Student: What chemical problem does this site on the RimJ/RimL family N-acetyltransferase from Rhodospirillales pose for a nanobody?

The target sequence is: MTEGTFSIRVLSPEDAIQYRIFRLTALKRYPHLFRADADEEAQKPLASTERRLKESPANRWTGAFDASRNLIGCIGFRREPGIKRRHIGQVLGLQIAPQWQRRGIATALLQDVIAQASSLGISQIELSLTLPNEAAEKLYDRLGFVTYGLERDALRVGGQSHDKQHRQLKLD

The starting nanobody is: QLQLVESGGGLVQAGGSMRLSCAASRNVIANVMGWHRQAPGKQRELVAKIFLVTADYADSVKGRFTISRDNTKNTVYLQMNSLKVEDTAVYYCAALDFKTGETYWGQGTQVTVSS

Structure prediction before any mutation:
């Protein structure tokens, strides 16, 4: 992990413009990796992005920034709603700018989410990834995420079907 | 209540190697795990810590000590190589709990390095 080349902080609605550009770029480049569609997201107003970034006990977005304060990575965390499910957290929207990959940023962002989830008393974290994705599988294996399901035909992109793998990390 | 039990300490000659183990009474995957040491007449100092896969070391032990963990056994290890007399201390396992902010400590294991 290279402390002097990037920093991590919580995103807020003030980051909405930079985050929106970063997210739309990833959705266009890797349409099969994300549930959201780039054209659909581009039609939404900026206020939608500001709401996405509004921090609460149930919603937190964290960004990684280079020395020039450019956003180069992000991760989302959402607590499941309702009394029966509030022990569960969801990780979503993990993305790293291509030129910053393989420098430990994804690991740092995930570690931040796990620490936050633990501090809130969350007992398990869930995520999914579109297959194939050997790099993400290796990362999640290293962090202790265990596969609990396969969602067949989870996304259709350009007429092609893509499966999703679902993983869980128990914190207690 | 989280309980930590250290083992593996003892007497070793300078230049030798030793591995310490810390068994936790429950899942510690979301804890910052660490090893601290306290030499006679000195304050307890951080030696190494690990959170998930990320480790950090005191300057005095970099390159000689390695912290690692086995989550299937709820165990954290400290591999100590090229031991020096000044490494003589009681070594304590520690776990920081993010939920409570509290640090839990083991009872310690003595490491004595003879010249």
């Amino acid at each position: 992990m290279t402390e002097g080349t990037f920093s991590i902080r919580v995103l807020s609605p003030e980051d909405a413009i930079q985050y929106r550009i970063f997210r739309l770029t990833a959705l266009k480049r890797y349409p099969h990796l994300f549930r959201a569609d780039a054209d659909e997201e581009a039609q939404k107003p900026l206020a939608s992005t500001e709401r996405r970034l509004k921090e609460s006990p149930a919603n937190r977005w964290t960004g990684a920034f280079d020395a020039s304060r450019n956003l180069i990575g992000c991760i989302g965390f959402r607590r499941e709603p309702g009394i029966k499910r509030r022990h569960i957290g969801q990780v979503l929207g993990l993305q790293i700018a291509p030129q910053w990959q393989r420098r430990g940023i994804a690991t740092a962002l995930l570690q931040d989410v796990i620490a936050q989830a633990s501090s809130l008393g969350i007992s398990q974290i869930e995520l999914s990834l579109t297959l194939p994705n050997e790099a993400a599988e290796k990362l999640y294996d290293r962090l202790g995420f265990v596969t609990y399901g396969l969602e067949r035909d989870a996304l259709r992109v350009g007429g092609q079907s893509h499966d999703k793998q679902h993983r869980q990390l128990k914190l207690d | 209540q989280l309980q930590l039990v250290e083992s593996g300490g003892g007497l070793v000659q300078a230049g030798g190697s030793m591995r310490l183990s810390c068994a936790a009474s429950r899942n510690v995957i979301a804890n910052v795990m660490g090893w601290h040491r306290q030499a006679p007449g000195k304050q307890r100092e951080l030696v190494a810590k690990i959170f998930l896969v990320t480790a950090d070391y005191a300057d005095s032990v970099k390159g000689r000590f390695t912290i690692s963990r086995d989550n299937t056994k709820n165990t954290v290890y400290l591999q100590m190589n090229s031991l020096k007399v000044e490494d003589t201390a009681v070594y304590y396992c520690a776990a920081l709990d993010f939920k409570t902010g509290e640090t839990y400590w083991g009872q310690g294991t003595q490491v004595t390095v003879s010249s």

Tutor: The binder must cover nonpolar side chains while satisfying the polar groups beside them. Every structure here, and every gain, loss or tie, is computed rather than measured. Numbering is sequential along each chain, with no antibody scheme.

In the binder's CDR1, N27 hydrogen-bonds to the backbone of target K170 and D172, I29 touches target L169 and L171, and A30 also meets L171. In CDR2, F51, L52 and V53 together cover target Q111, I114, A115, R142 and L143, while T54 hydrogen-bonds to Q111. In CDR3, F98 rests against target A115, S118 and S119, and K99 against target G121.

Student: Tag the binder's N27Q mutant as better, worse or a tie.

Tutor: Worse, by a large predicted margin. N27 nestles against target D172 and bonds to the backbone there and at K170, whereas the mutant has no reliable placement. Glutamine keeps the amide, but its extra methylene probably puts that group out of register.

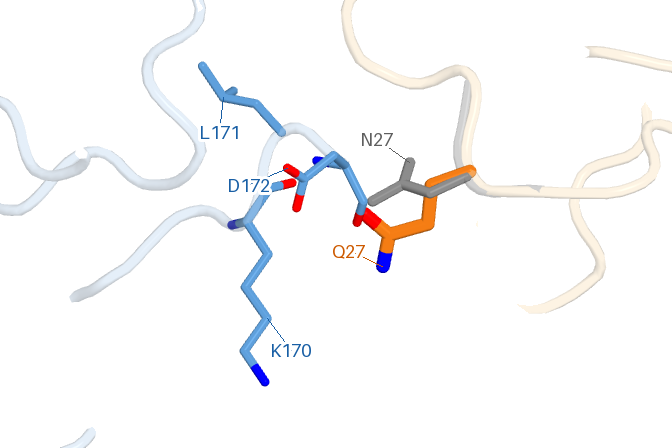
N27Q overlaid on the earlier pose, with the old side chain gray, the new one orange, and target K170, L171 and D172 blue. These views use one predicted model apiece and draw its polar contacts as dashes; the text follows the consensus of the predictions, so the two can differ.

Student: Will the target be bound less tightly after L96Y?

Tutor: No, more tightly, the prediction says, so L96Y joins the running best. Neither leucine nor tyrosine at this CDR3 position touches the target consistently, so the contacts don't explain the gain.

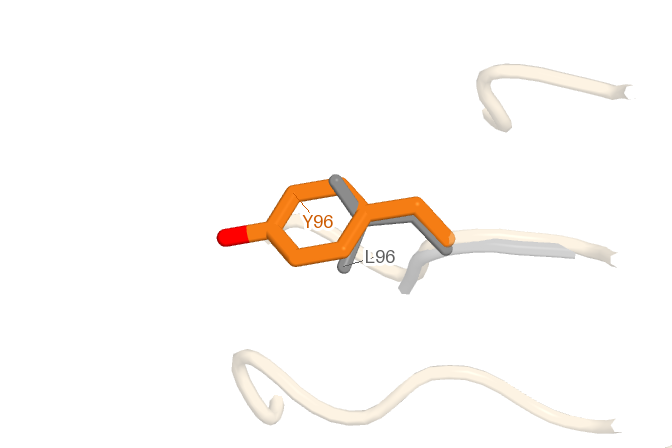
L96Y, with no target residue near enough to draw.

Student: Determine whether binding rises after K99T.

Tutor: No, predicted binding falls sharply. K99 lies against target G121, but with threonine the binding mode becomes uncertain. A short, branched side chain may fail to reach that loop as lysine does.

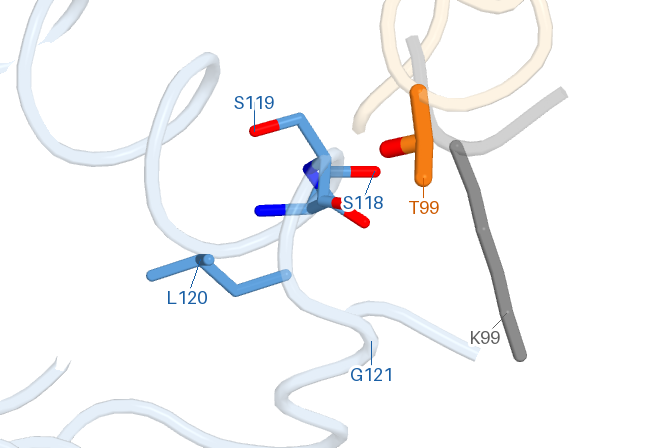
K99T overlaid on the earlier pose, near target S118, S119 and G121.

Student: Does F51T give the target a stronger partner than the running best?

Tutor: No, a much weaker one, as modelled. In the running best, the F51 ring leans on target Q111 and A115. The mutant finds no convincing fit, plausibly because threonine covers too little of that helix.

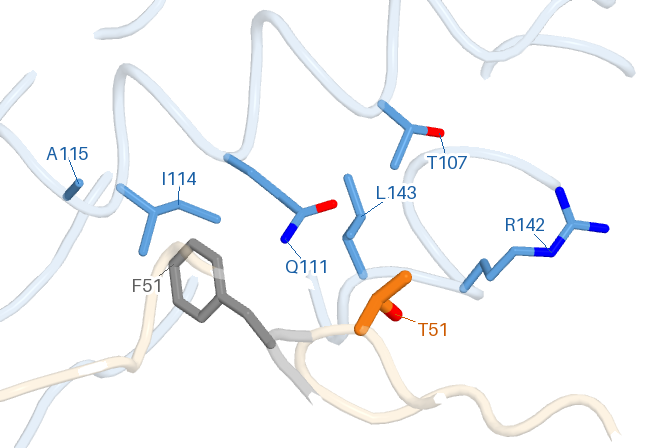
F51T beside target Q111, I114 and A115.

Student: Is A30L better, worse or a tie?

Tutor: Far worse in the prediction. The methyl of A30 meets target L171, and with leucine the complex is poorly defined. Although both residues are nonpolar, there may be room only for the smaller.

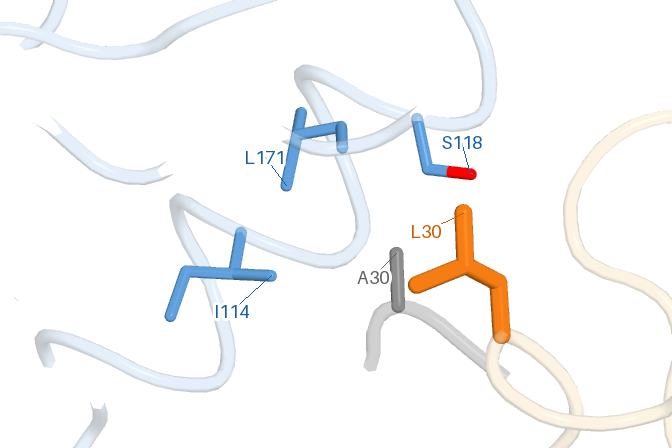
A30L beside target I114, S118 and L171.

Student: Is the target held less tightly after L52T?

Tutor: Yes, it is expected to be held much less tightly. L52 sits among target Q111, I114 and L143, while the mutant cannot be placed with confidence. Threonine's hydroxyl probably pays a price for leaving water to enter this largely oily patch.

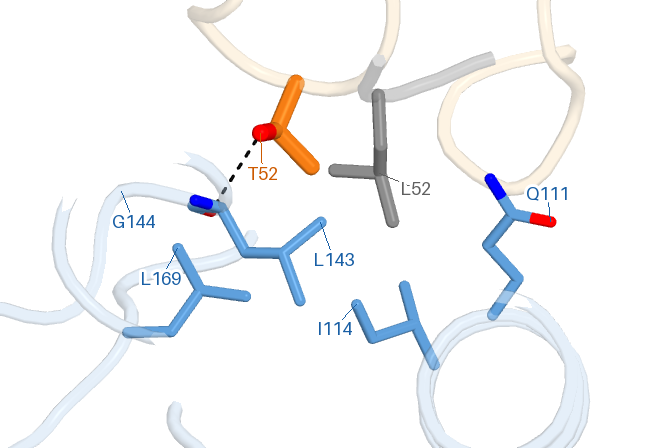
L52T beside target Q111, I114 and L143.

Student: Does binding rise after L52W?

Tutor: No, computed binding drops steeply. Leucine's contacts with target Q111, I114 and L143 give way to an uncertain arrangement. Tryptophan offers plenty of nonpolar surface, so its bulk is the likelier trouble.

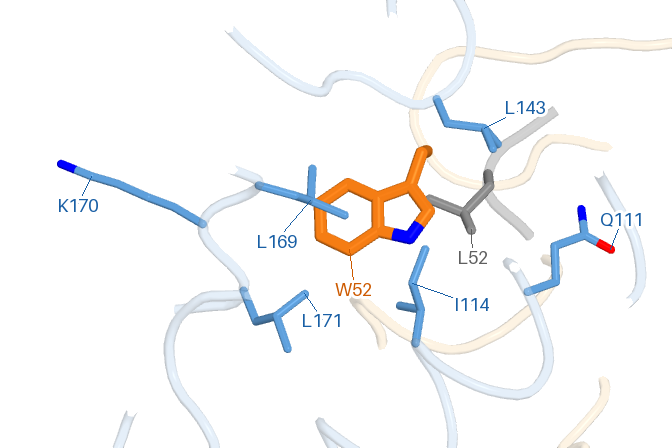
L52W beside target Q111, I114, L143 and L169.

Student: Check whether F51S makes a stronger partner than the running best.

Tutor: No, a far weaker one is predicted. Serine removes the ring that meets target Q111 and A115, and no dependable complex emerges. As with threonine, a small polar group seems a poor substitute for a broad hydrophobic face.

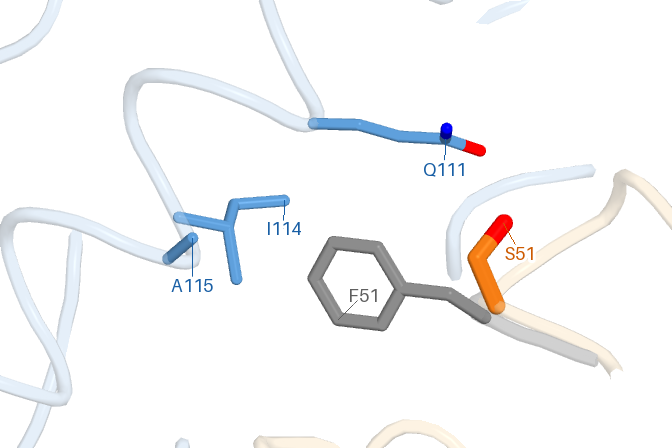
F51S overlaid on the earlier pose, near target Q111, I114 and A115.

Student: How would you tag K99S: better, worse or tie?

Tutor: Worse, and heavily so in the model. Lysine touches target G121, whereas the serine mutant has no clear docking position. Serine is unbranched, so lost length or lost charge would explain both mutations here better than branching does.

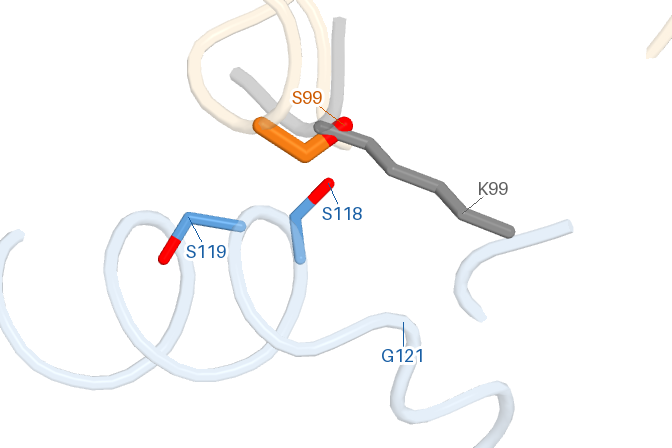
K99S overlaid on the earlier pose, near target S118, S119 and G121.

Student: Will I29E loosen the hold on the target?

Tutor: Yes, the predicted hold is far looser. I29 lies against target L169 and L171, and the mutant's placement is unresolved. Burying a carboxylate against leucines would probably cost its hydration with little in return.

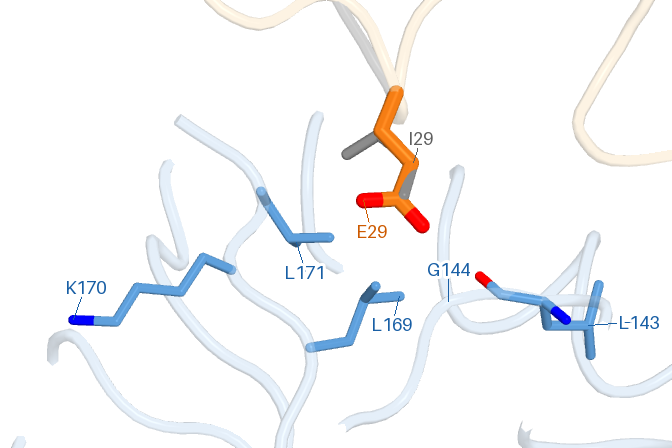
I29E overlaid on the earlier pose, near target L169, K170 and L171.

Student: Determine whether A30V raises binding.

Tutor: No, modelled binding falls a long way. Alanine fits against target L171, but valine leaves no trustworthy fit. Even this modest enlargement appears to crowd the interface.

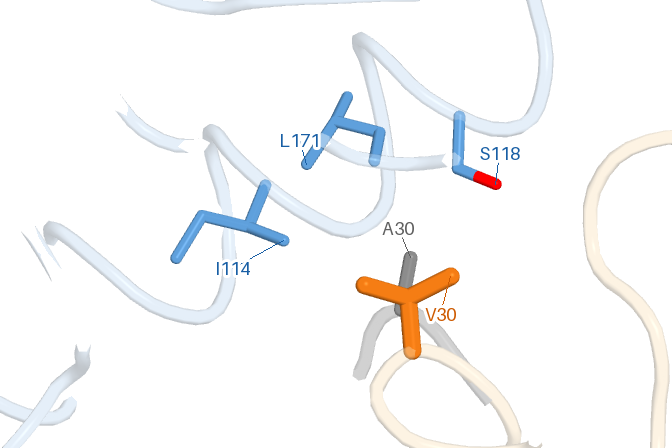
A30V beside target I114, S118 and L171.

Student: Is the A30I mutant a stronger partner than the running best?

Tutor: No, it is computed to be much weaker. Where alanine meets target L171, isoleucine's contacts cannot be assigned reliably. It branches like valine and is larger still, which is consistent with crowding.

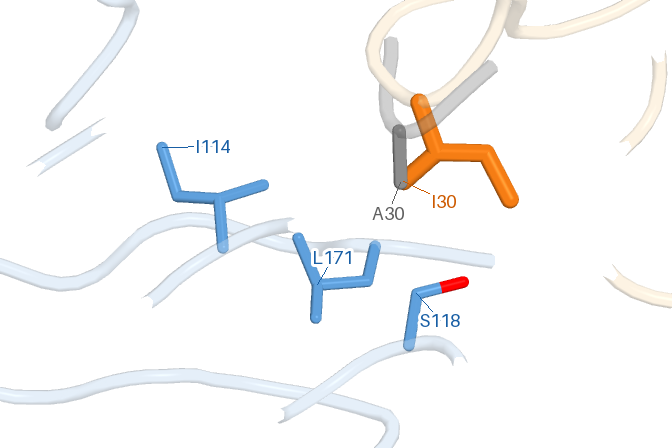
A30I beside target I114, S118 and L171.

Student: Better, worse or a tie for L52V?

Tutor: Better, by a large predicted margin, and L52V joins L96Y in the running best. Valine keeps leucine's contacts with target Q111 and I114 but loses L143, and binder I29 loses target L169. Those losses don't explain a gain. Perhaps a compact nonpolar side chain seats the loop more comfortably. Threonine has nearly the same shape, which suggests that its polarity is what hurts.

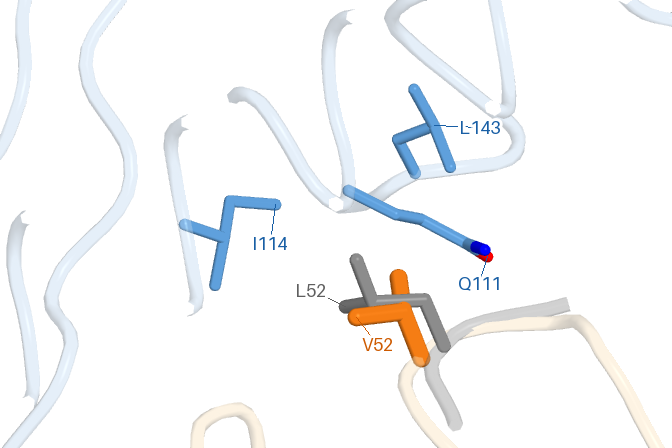
L52V beside target Q111, I114 and L143.

Student: Will the target be bound less tightly after M33I?

Tutor: No, about equally tightly in the prediction, so the running best keeps M33. Neither side chain at this CDR1 position makes a persistent target contact, which fits a neutral swap of nonpolar residues.

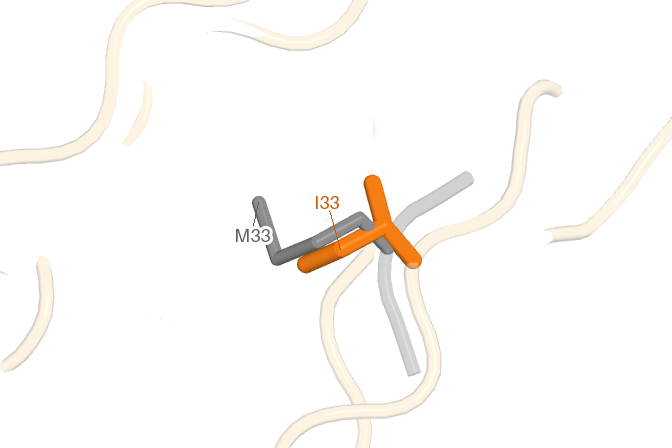
M33I, with no target residue near enough to draw.

Student: Does binding rise with G101K?

Tutor: Yes, predicted binding rises, and G101K is carried forward with L96Y and L52V. Neither glycine nor lysine steadily touches the target, so contacts leave the reason open. Replacing glycine might restrain CDR3, or the added charge might matter.

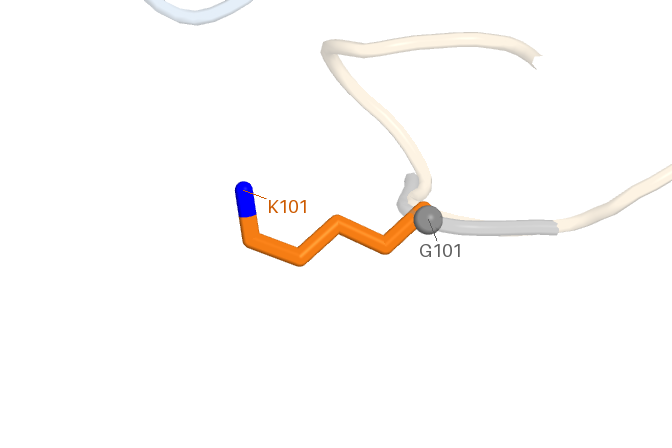
G101K, with no target residue close enough to show.

Student: Does V52S give the target a stronger partner than the running best?

Tutor: No, the expected partner is far weaker. In the current running best, V52 touches target Q111, I114 and also L143, while the mutant has no settled position. Serine is probably too small and too polar for that patch.

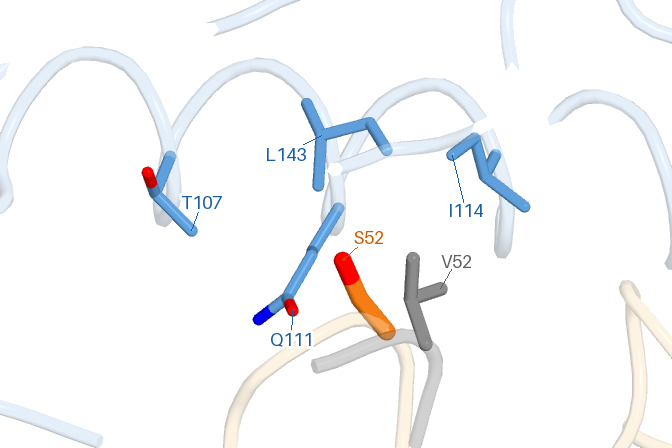
V52S overlaid on the earlier pose, near target Q111, I114 and L143.

Student: Tag A30L on this updated running best: better, worse or tie.

Tutor: Far worse again, as predicted for the earlier background. Alanine still meets target L171, and leucine again leaves the complex uncertain. The intervening mutations apparently open no extra room.

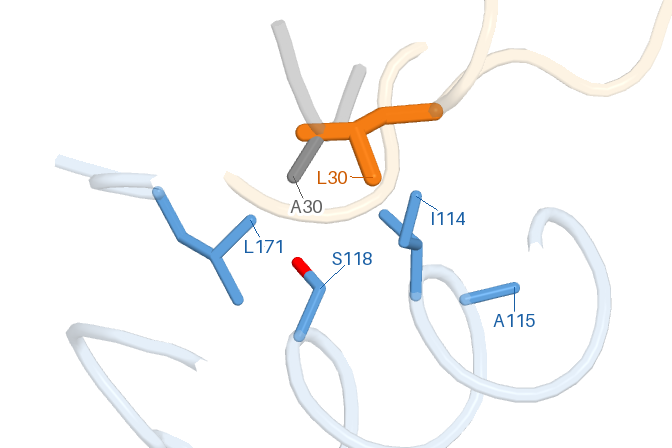
A30L beside target I114, A115, S118 and L171.

Student: Which design is best overall?

Tutor: The one carrying L52V, L96Y and G101K. It is predicted to bind far better than the start, with a confidently modelled interface.

Its sequence is: QLQLVESGGGLVQAGGSMRLSCAASRNVIANVMGWHRQAPGKQRELVAKIFVVTADYADSVKGRFTISRDNTKNTVYLQMNSLKVEDTAVYYCAAYDFKTKETYWGQGTQVTVSS

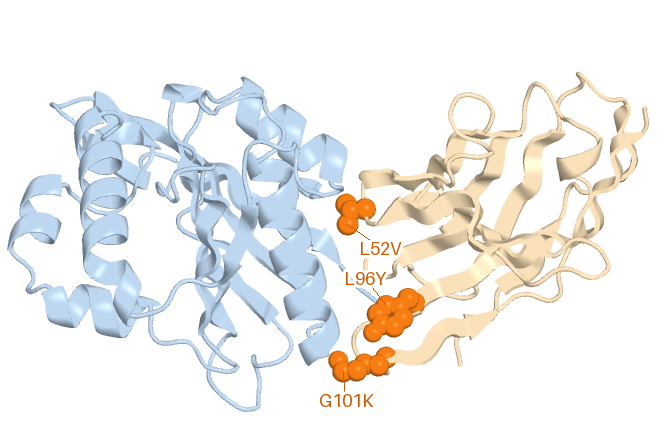
The whole final complex, with the target pale blue, the binder pale orange, and side chains that differ from the start as orange spheres.

Student: What does this target want from a binder?

Tutor: The predictions favor a closely fitted nonpolar center bordered by hydrogen bonds. In CDR2, that means aromatic F51 over target Q111, I114 and A115, and compact V52 against target Q111, I114 and L143. Target Q111 also bonds to the backbones of binder V53 and T54 and to the T54 side chain, while binder F98 covers target A115, S118 and S119. No mutant tests V53, T54 or F98.

In CDR1, they favor the short amide of N27 against the target backbone, with hydrophobic I29 and tiny A30 on target L171. In CDR3, they favor long K99 beside target G121, plus Y96 and K101, which help without steady contacts.

They argue against lengthening binder position 27, placing an acid at 29, enlarging 30, putting tryptophan at 52, or using small hydroxyl-bearing side chains at 51, 52 or 99.